# Nanobody design against an HTH arsR-type domain-containing protein

The target was an HTH arsR-type domain-containing protein from Candidatus Heimdallarchaeota archaeon LC_3.

Target sequence: MDGIILTQDRVDPKKTIVLILEDFTEATTAEIIDEAANISNECKDRVPRTLIALEKEGIVQKFISKERKAIVWKLHGSVAL

Starting nanobody, numbered sequentially along the chain: EVQLVESGGGLVQTGDSLRLSCAASGSITGILMMAWFRQAPGKQRELVARVYINGNERYADFAKVRFTISRDTAKQTVYLQMSSLRPEDTAVYYCAVYTQYGKYWGQGTQVTVSS

Computed backbone of the complex, before any changes:
């Protein structure tokens, strides 16, 4: 077995969500969870409460997408191109 | 500080293959995922493919069949194998490395596909 363990047991969920959202115009919580699952199970499991924390900090914002019939998230001040 | 350097681009003909490489000039801590983007003249930069720390891969629809992303975990290097190239693949190709501390971009390598 490869004994090299990545030092990602302390991956910061807030920074991970920000990185994910940098590449998306908008994303649902489920889409963010799916992306985070490719990084770590800890990040995946913490996405909902981490999004709430980021919203309180003014880093992300949520809105209702009528087209998708869902609540979506984006970086605060992000502009879809 | 650390720079990403793309290589392997060039002028090729329709139907040709190319392999792009992207290597870091120094050590990058905390890599979470790596990706290739491209930007054609007058268009916005678009995702081509992404590889995550867990080895999973994602592709844009135009790339799913013809392109393959891969990485060398020991060397902080990411590759893009491009096959069956078409004139619409003409673009500057950029690599990106995502860390929990920020994102690094390369300077780009030109790929030009003639008919």
């Amino acid at each position: 077995m490869d004994g090299i363990i990545l030092t990602q047991d302390r991956v910061d969920p807030k920074k991970t969500i920000v990185l994910i959202l940098e590449d998306f115009t908008e994303a649902t919580t489920a889409e963010i969870i799916d992306e985070a699952a490719n990084i770590s199970n800890e990040c995946k499991d913490r996405v909902p409460r981490t999004l709430i924390a980021l919203e309180k900090e003014g880093i992300v914002q949520k809105f209702i997408s009528k087209e998708r019939k869902a609540i979506v998230w984006k970086l605060h001040g992000s502009v879809a191109l | 500080e650390v720079q990403l350097v793309e290589s392997g681009g060039g002028l090729v003909q329709t139907g040709d293959s190319l392999r792009l490489s992207c290597a870091a000039s120094g050590s990058i801590t905390g890599i979470l995922m790596m990706a290739w983007f491209r930007q054609a003249p007058g268009k916005q930069r678009e995702l081509v493919a992404r590889v995550y720390i867990n080895g999973n891969e994602r592709y844009a629809d135009f790339a799913k069949v013809r392109f393959t992303i891969s990485r060398d975990t020991a060397k902080q290097t990411v590759y893009l194998q491009m096959s069956s190239l078409r004139p619409e693949d003409t673009a500057v190709y950029y690599c990106a490395v995502y860390t929990q501390y920020g994102k690094y971009w390369g300077q780009g390598t030109q790929v030009t596909v003639s008919s």

All structures and effects on binding described here were computed, and none was tested experimentally.

Round 1. R58K/T99D was applied to the starting binder, whose R58 in CDR2 formed salt bridges with target D34 and E35, while T99 in CDR3 only grazed target L19. The variant was predicted to bind better and became the incumbent. K58 kept the salt bridges, and D99 remained marginal. The pose shifted, costing binder N54 its backbone-to-backbone hydrogen bond with target N38 and binder K103 its salt bridge with target E22. These contacts did not explain the gain.

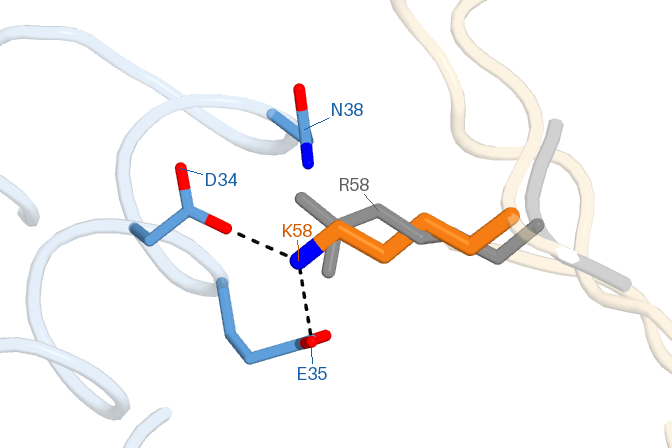
R58K beside target D34, E35 and N38, with the old side chain in gray, the new one in orange and target residues in blue. Each close-up shows one of several predicted models, with close polar atoms joined by dashes; the description keeps to bonds found in a majority of the models.

Round 2. N54T/N56D changed two CDR2 asparagines that each hydrogen-bonded to and packed against target N38. The pair was predicted to disfavor binding relative to the incumbent. In a shifted pose, T54 bonded to the N38 backbone and packed against N38 and I39, while D56 touched N38 without a hydrogen bond. Aspartate lacks asparagine's donor group and added negative charge near an acidic helix, either of which may have hurt.

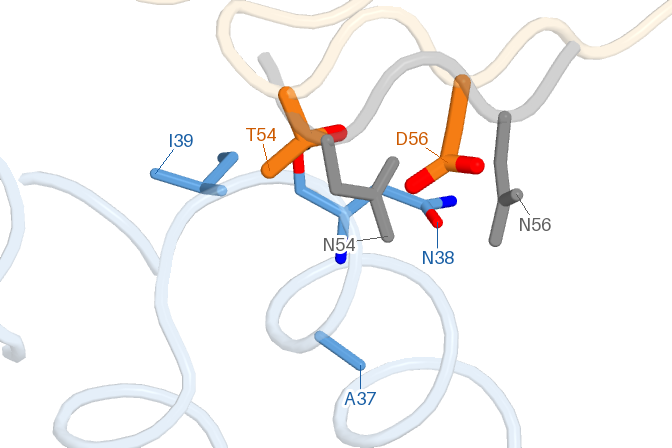
N54T/N56D with target A37, N38 and I39.

Round 3. L32V shortened a CDR1 leucine that rested against V11, in a target loop. The model made it a likely poorer binder than the incumbent. V32 touched target I39 instead, suggesting that the loss of V11 packing mattered when no other binder residue took it over.

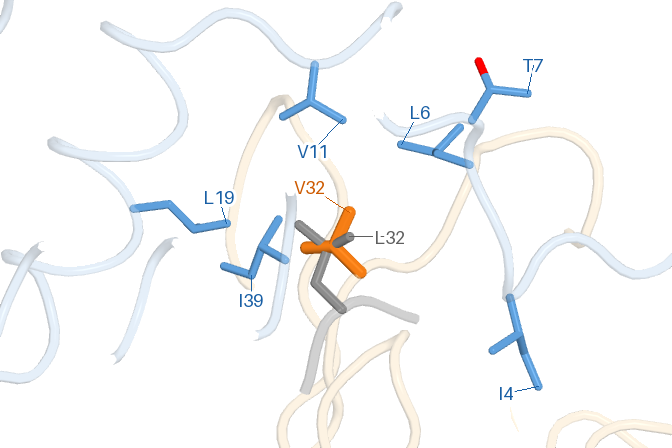
L32V among target residues including V11, L19 and I39.

Round 4. E57L replaced a CDR2 glutamate that had no stable contact with the target. Predicted affinity was similar to the incumbent's, and the mutation was not kept. L57 made no lasting contact either, so its hydrophobic surface apparently had nothing to cover. Neighboring K58 lost its salt bridge with target D34 at no evident cost.

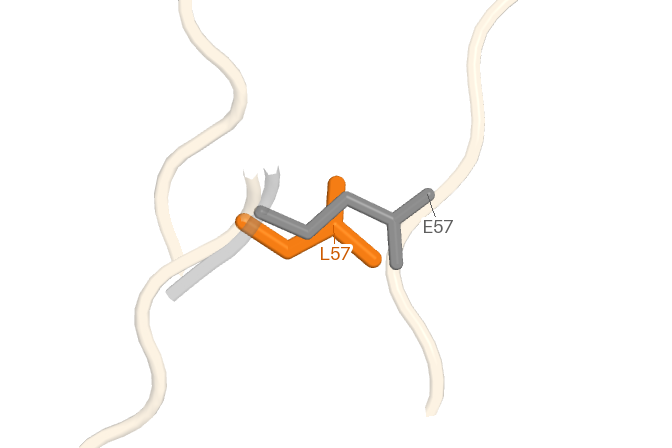
E57L, with no target residue near enough to be drawn.

Round 5. Y52F removed the hydroxyl from a CDR2 tyrosine that hydrogen-bonded to target E35 and packed against E35 and N38. In the prediction, this left the binder far less sticky than the incumbent. F52 lay against N38 and I39 with no bond to E35. Binder R50 gained a salt bridge with E35, while binder Y98 stopped packing against target D23. The hydroxyl probably anchored the ring to E35 in a way the new salt bridge could not replace.

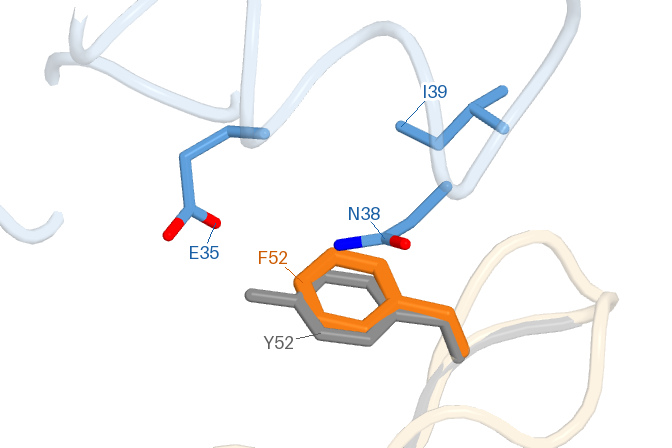
Y52F with target E35, N38 and I39.

Round 6. Y101G removed a CDR3 side chain that had no persistent target contact. This variant was predicted to bind better and became the incumbent, retaining R58K/T99D. G101 also stayed clear of the target, but binder L32 gained packing against target T16, binder M33 reached target I20, and binder N54 recovered its backbone bond with target N38. Glycine's small size and flexibility may have let the loops settle more closely.

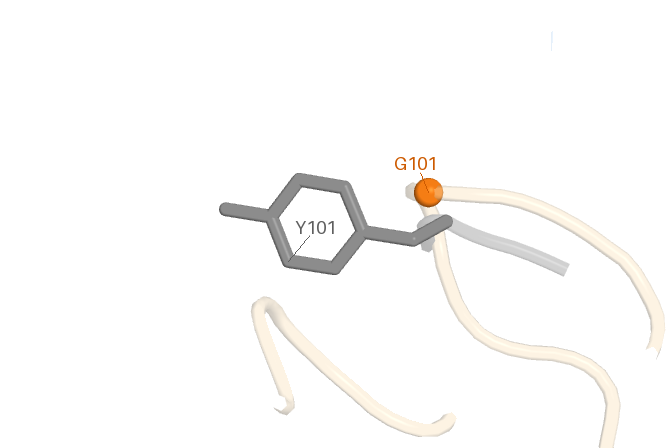
Y101G, with no target residue within drawing range.

Round 7. I53Y/N56Q enlarged two CDR2 residues: I53 packed against target L6 and I39, and N56 hydrogen-bonded to target N38. Against the incumbent, the computed result was far worse. Y53 retained only I39, and Q56 touched N38 without bonding. Glutamine's extra methylene may have misplaced the amide, and tyrosine may have fitted the aliphatic patch poorly, but the effects were not separated.

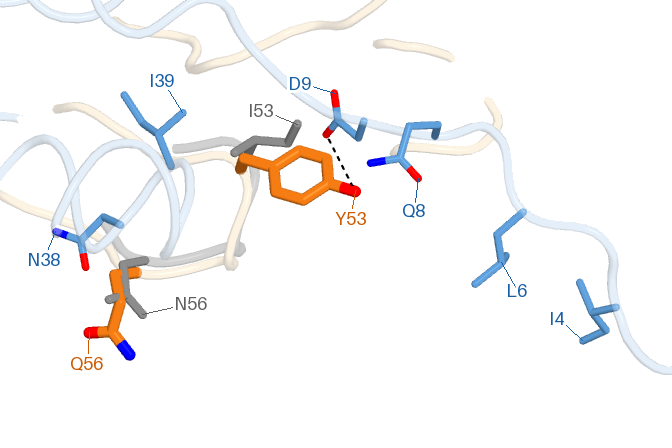
I53Y/N56Q with target residues including L6, N38 and I39.

Round 8. G30T/Y52D/Y98D altered all three CDRs. G30 skimmed target L6, Y52 bonded to target E35 and packed against E35 and N38, and Y98 bonded to target D23 and packed against L19 and D23. The combination was predicted to strongly disfavor binding relative to the incumbent. No reliable pose emerged. Replacing hydrogen-bond donors with carboxylates opposite acidic residues plausibly introduced repulsion, besides removing aromatic packing.

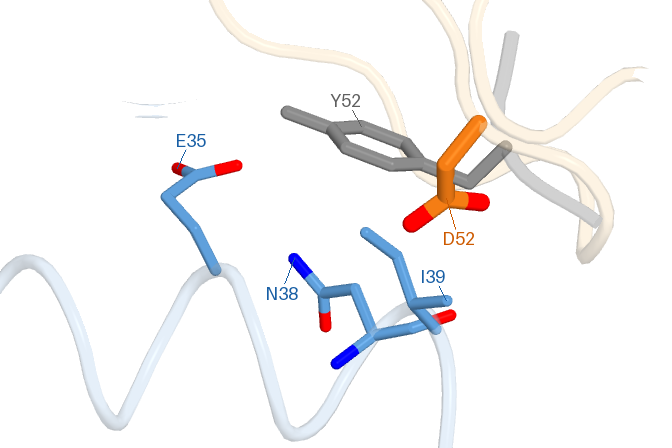
Y52D with target E35, N38 and I39.

Round 9. G30S/N56W changed the CDR1 glycine at the edge of target L6 and the CDR2 asparagine bonded to target N38. The variant was modeled as a likely poorer binder than the incumbent. S30 found no lasting partner, and W56 packed against N38 without a hydrogen bond. As in rounds 2 and 7, mere contact seemed a poor substitute for that bond, although position 56 was not changed alone.

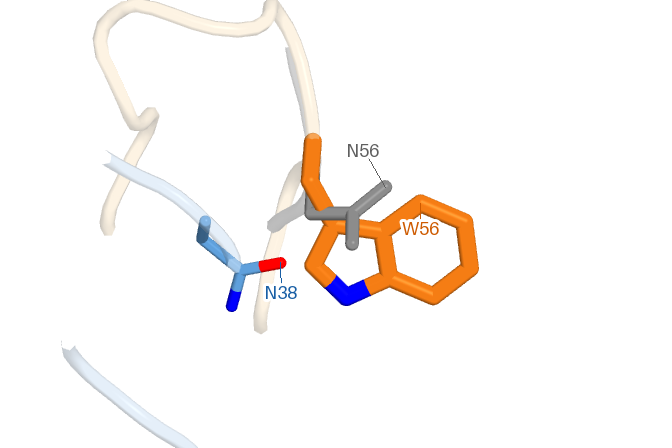
N56W beside target N38.

Round 10. Q100N shortened a CDR3 glutamine that hydrogen-bonded to the target backbone at R10 and D12. Predicted affinity was lower than the incumbent's. N100 lost those bonds and rested against target L6. Because the amide group was unchanged, the likely problem was reach.

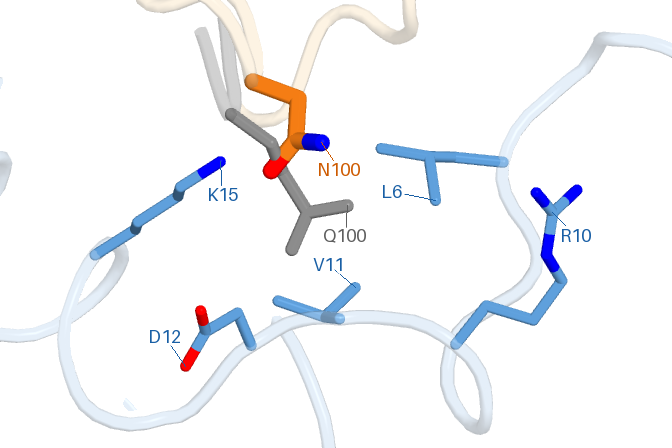
Q100N with target L6, R10, V11, D12 and K15.

Round 11. G55L/N56L/G102R replaced G55 in CDR2, which had no regular target contact, N56, which bonded to target N38, and G102 in CDR3, which brushed target L19. The binder came out far less sticky than the incumbent in the model. Its placement was too uncertain to assign contacts. Leucine could not supply N56's hydrogen bond, and replacing the glycines may have strained the loops.

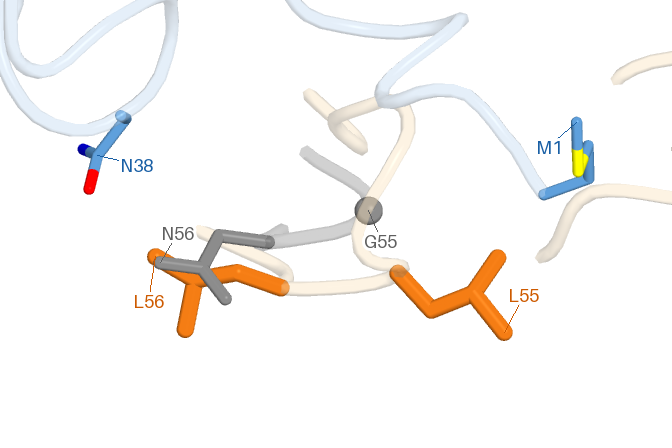
N56L and G55L with target M1 and N38.

Round 12. R50A/G55F/K103L changed R50 in CDR2 and K103 in CDR3, both salt-bridged to target D23, along with the noncontacting G55. K103 also packed against target E22. This variant was expected to bind far worse than the incumbent. The model could not place it with confidence. Removing the positive partners of D23 was a plausible cause, though G55F may have contributed.

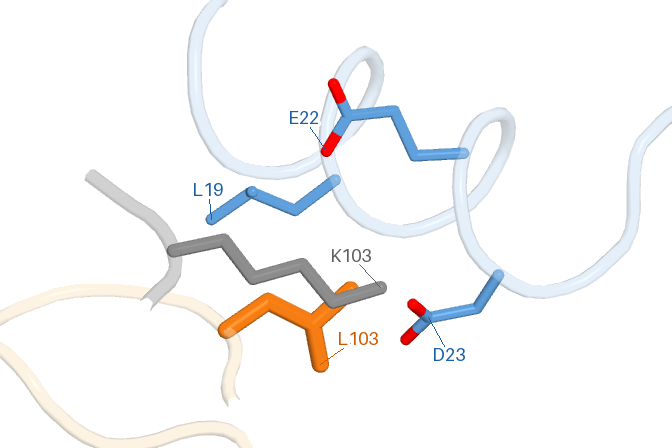
K103L with target L19, E22 and D23.

Round 13. R50A/Y98N changed the binder arginine paired with target D23 and the binder tyrosine that bonded to D23 and packed against L19 and D23. The predicted outcome was far worse than the incumbent. A50 had no sustained contact, although N98 still bonded to D23 and touched L19. Binder L32 lost target T16, and binder M33 lost target L19 and I20. A hydrogen bond to D23 apparently could not suffice without the salt bridge, the aromatic ring and the surrounding packing.

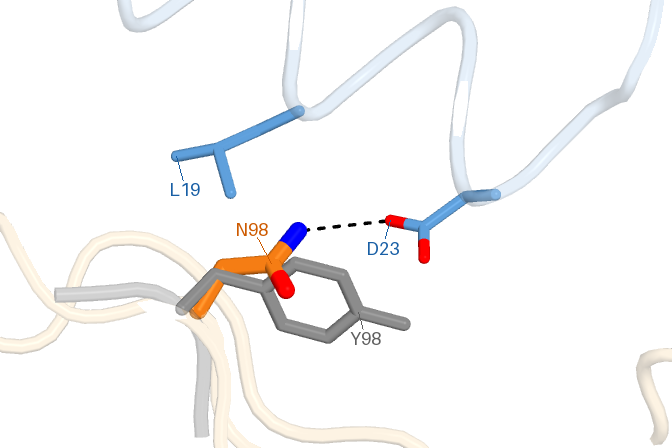
Y98N with target L19 and D23.

Round 14. L32R put a charge in place of the CDR1 leucine, which by then packed against target V11, T16, L19 and I39. It was predicted to strongly disfavor binding relative to the incumbent. R32 only grazed V11, and the pose shifted. Binder M33 traded target L19 and I20 for I39, binder I53 lost I39, and binder F37 reached target D23. This largely nonpolar patch probably could not accommodate a long, charged side chain.

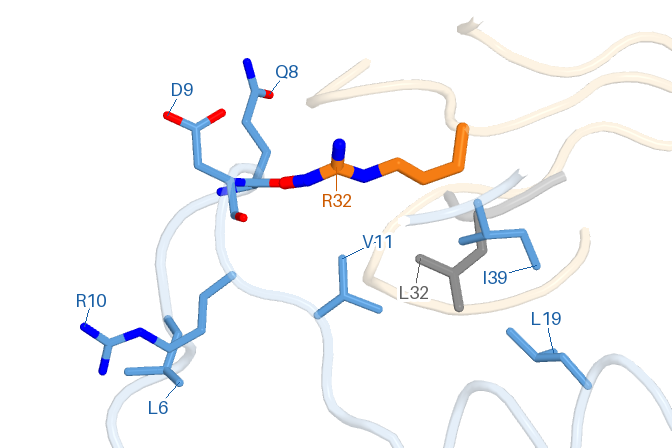
L32R among target residues including V11, L19 and I39.

Round 15. G55W/Q100Y/K103Y introduced aromatics in CDR2 and CDR3. G55 had no stable contact, Q100 bonded to the backbone of target R10 and D12, and K103 packed against target E22 and formed a salt bridge with D23. The variant was likely a far poorer binder than the incumbent, according to the model. No dependable pose was found. Lost polar pairings and added bulk were both possible causes.

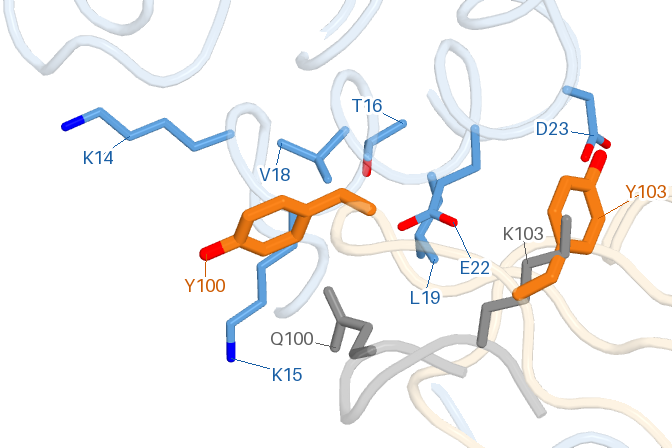
Q100Y and K103Y, with the variant laid onto the earlier design's pose, near target residues including K15, L19, E22 and D23.

Round 16. G30Y/Y52G/N54R changed G30, which skimmed target L6, Y52, which bonded to target E35 and packed against E35 and N38, and N54, which packed against N38 and shared a backbone bond with it. Computed affinity was far lower than the incumbent's. The binder adopted a different pose: Y30 took over the E35 bond and the packing against E35 and N38, G52 brushed target D23, and R54 made a backbone bond to D23 while packing against D23 and F24. Supplying a tyrosine from another loop apparently did not replace the original arrangement.

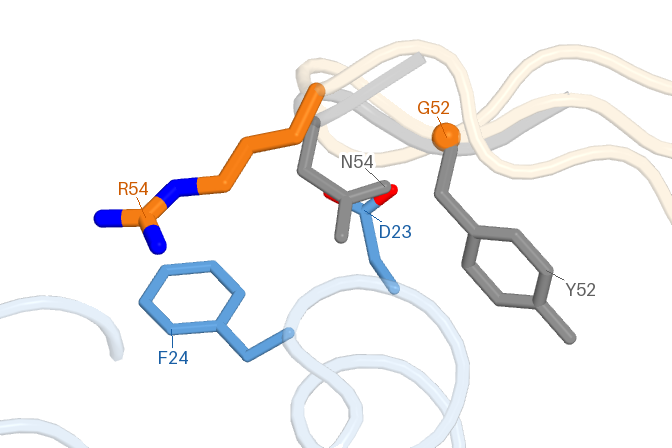
N54R and Y52G with target D23 and F24, the old binder laid onto the new pose.

Round 17. G30L/L32V/N54T changed G30 at the edge of target L6, L32 against target V11, T16, L19 and I39, and N54, with its packing and backbone bond at target N38. The prediction made the binder stickier, and it became the incumbent. L30 packed against target R10 and V11, V32 against I39, and T54 against N38 and I39 while bonding to the N38 backbone. Binder Y52, N56 and Q100 gained packing against target I39, N38 and K15, respectively. L30 may have covered the V11 surface vacated by L32V, which had fared worse alone in round 3, but no single mutation could be credited.

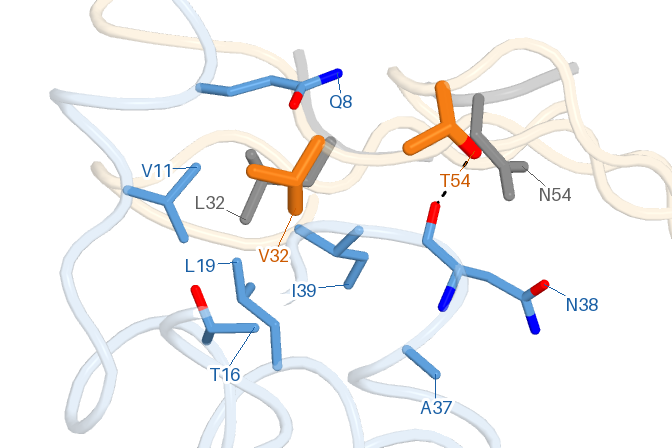
L32V and N54T with target residues including V11, L19, N38 and I39.

Round 18. I53L/Y98W/Q100L changed I53, which lay against target I39, Y98, which bonded to target D23 and packed against L19 and D23, and Q100, which bonded to target T16 and the D12 backbone and packed against K15. The variant was predicted to bind far worse than the incumbent. L53 moved to target T7, L100 kept only K15, and W98 spread across L19, I20, D23, E35 and I39 without a hydrogen bond. Binder T54 gained a backbone-to-backbone bond with N38, but M33 lost I20, Y52 lost I39, and K58 lost its D34 salt bridge. Broader packing at position 98 apparently did not offset the losses.

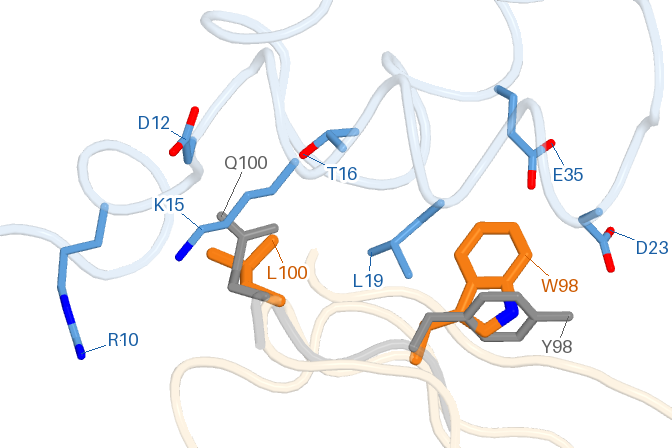
Q100L and Y98W with target residues including D12, K15, T16, L19 and D23.

Round 19. L30N/D99T/G101S changed L30 in CDR1, which packed against target R10 and V11, and two CDR3 residues, D99 at the fringe of target L19 and the noncontacting G101. Compared with the incumbent, the modeled result was far worse. In a shifted pose, N30 only skimmed target T7, Q8 and D9, while T99 and S101 remained peripheral. Binder Q100 reached target V11, but M33 lost packing against I20, Y52 against E35, and K103 against E22. Losing the leucine and the flexible glycine may both have mattered.

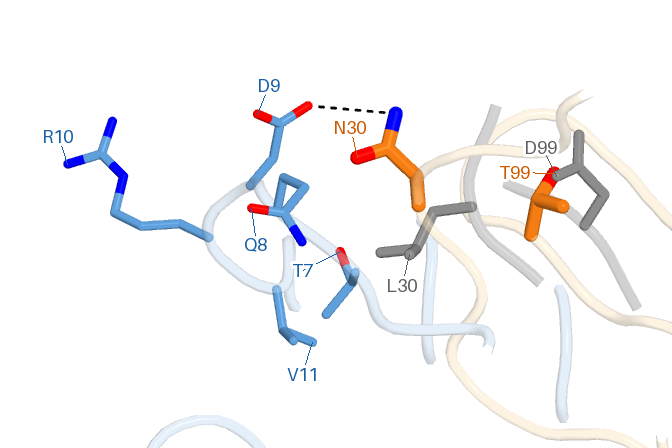
L30N and D99T with target T7, Q8, D9, R10 and V11.

The best design overall came from round 17 and carried G30L/L32V/N54T/R58K/T99D/Y101G. It was predicted to bind far better than the starting nanobody, with a confidently modeled interface.

Final sequence: EVQLVESGGGLVQTGDSLRLSCAASGSITLIVMMAWFRQAPGKQRELVARVYITGNEKYADFAKVRFTISRDTAKQTVYLQMSSLRPEDTAVYYCAVYDQGGKYWGQGTQVTVSS

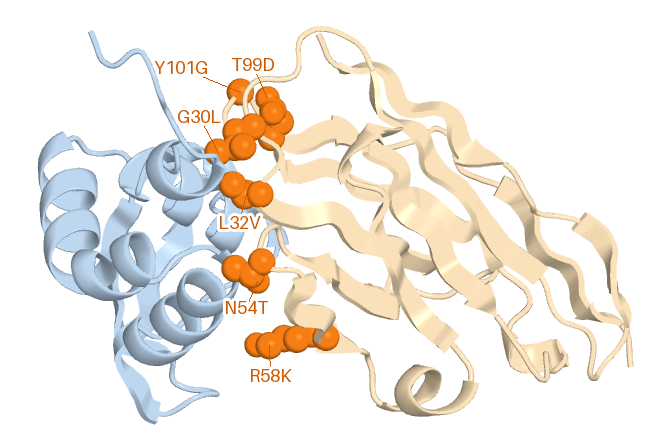
The whole final complex, with the target in pale blue, the binder in pale orange and side chains that differ from the start as orange spheres.

The predictions favored positive charges and hydrogen-bond donors opposite the target's acidic helices. Binder R50, K103 and Y98 converged on target D23, and binder K58 paired with target D34 and E35. The clearest single requirement was the hydroxyl of binder Y52, bonded to E35. Amides of the appropriate length were also favored: glutamine at binder position 100 to reach target D12 and T16, and, less certainly, asparagine at 56 for target N38.

The nonpolar surface was best covered by medium-sized side chains, with binder L30 on target V11, M33 on L19 and I20, and V32, I53 and T54 around I39. Valine at 32 was favored only alongside L30 and T54. Glycine was preferred to tyrosine at 101, apparently for an indirect reason.

The predictions argued against arginine at binder position 32, removing the Y52 hydroxyl and shortening Q100. On the weaker evidence of combined mutations, they also disfavored carboxylates facing the acidic patches, removing the positive partners of D23, bulky replacements for G55, and trading hydrogen bonds for hydrophobic bulk.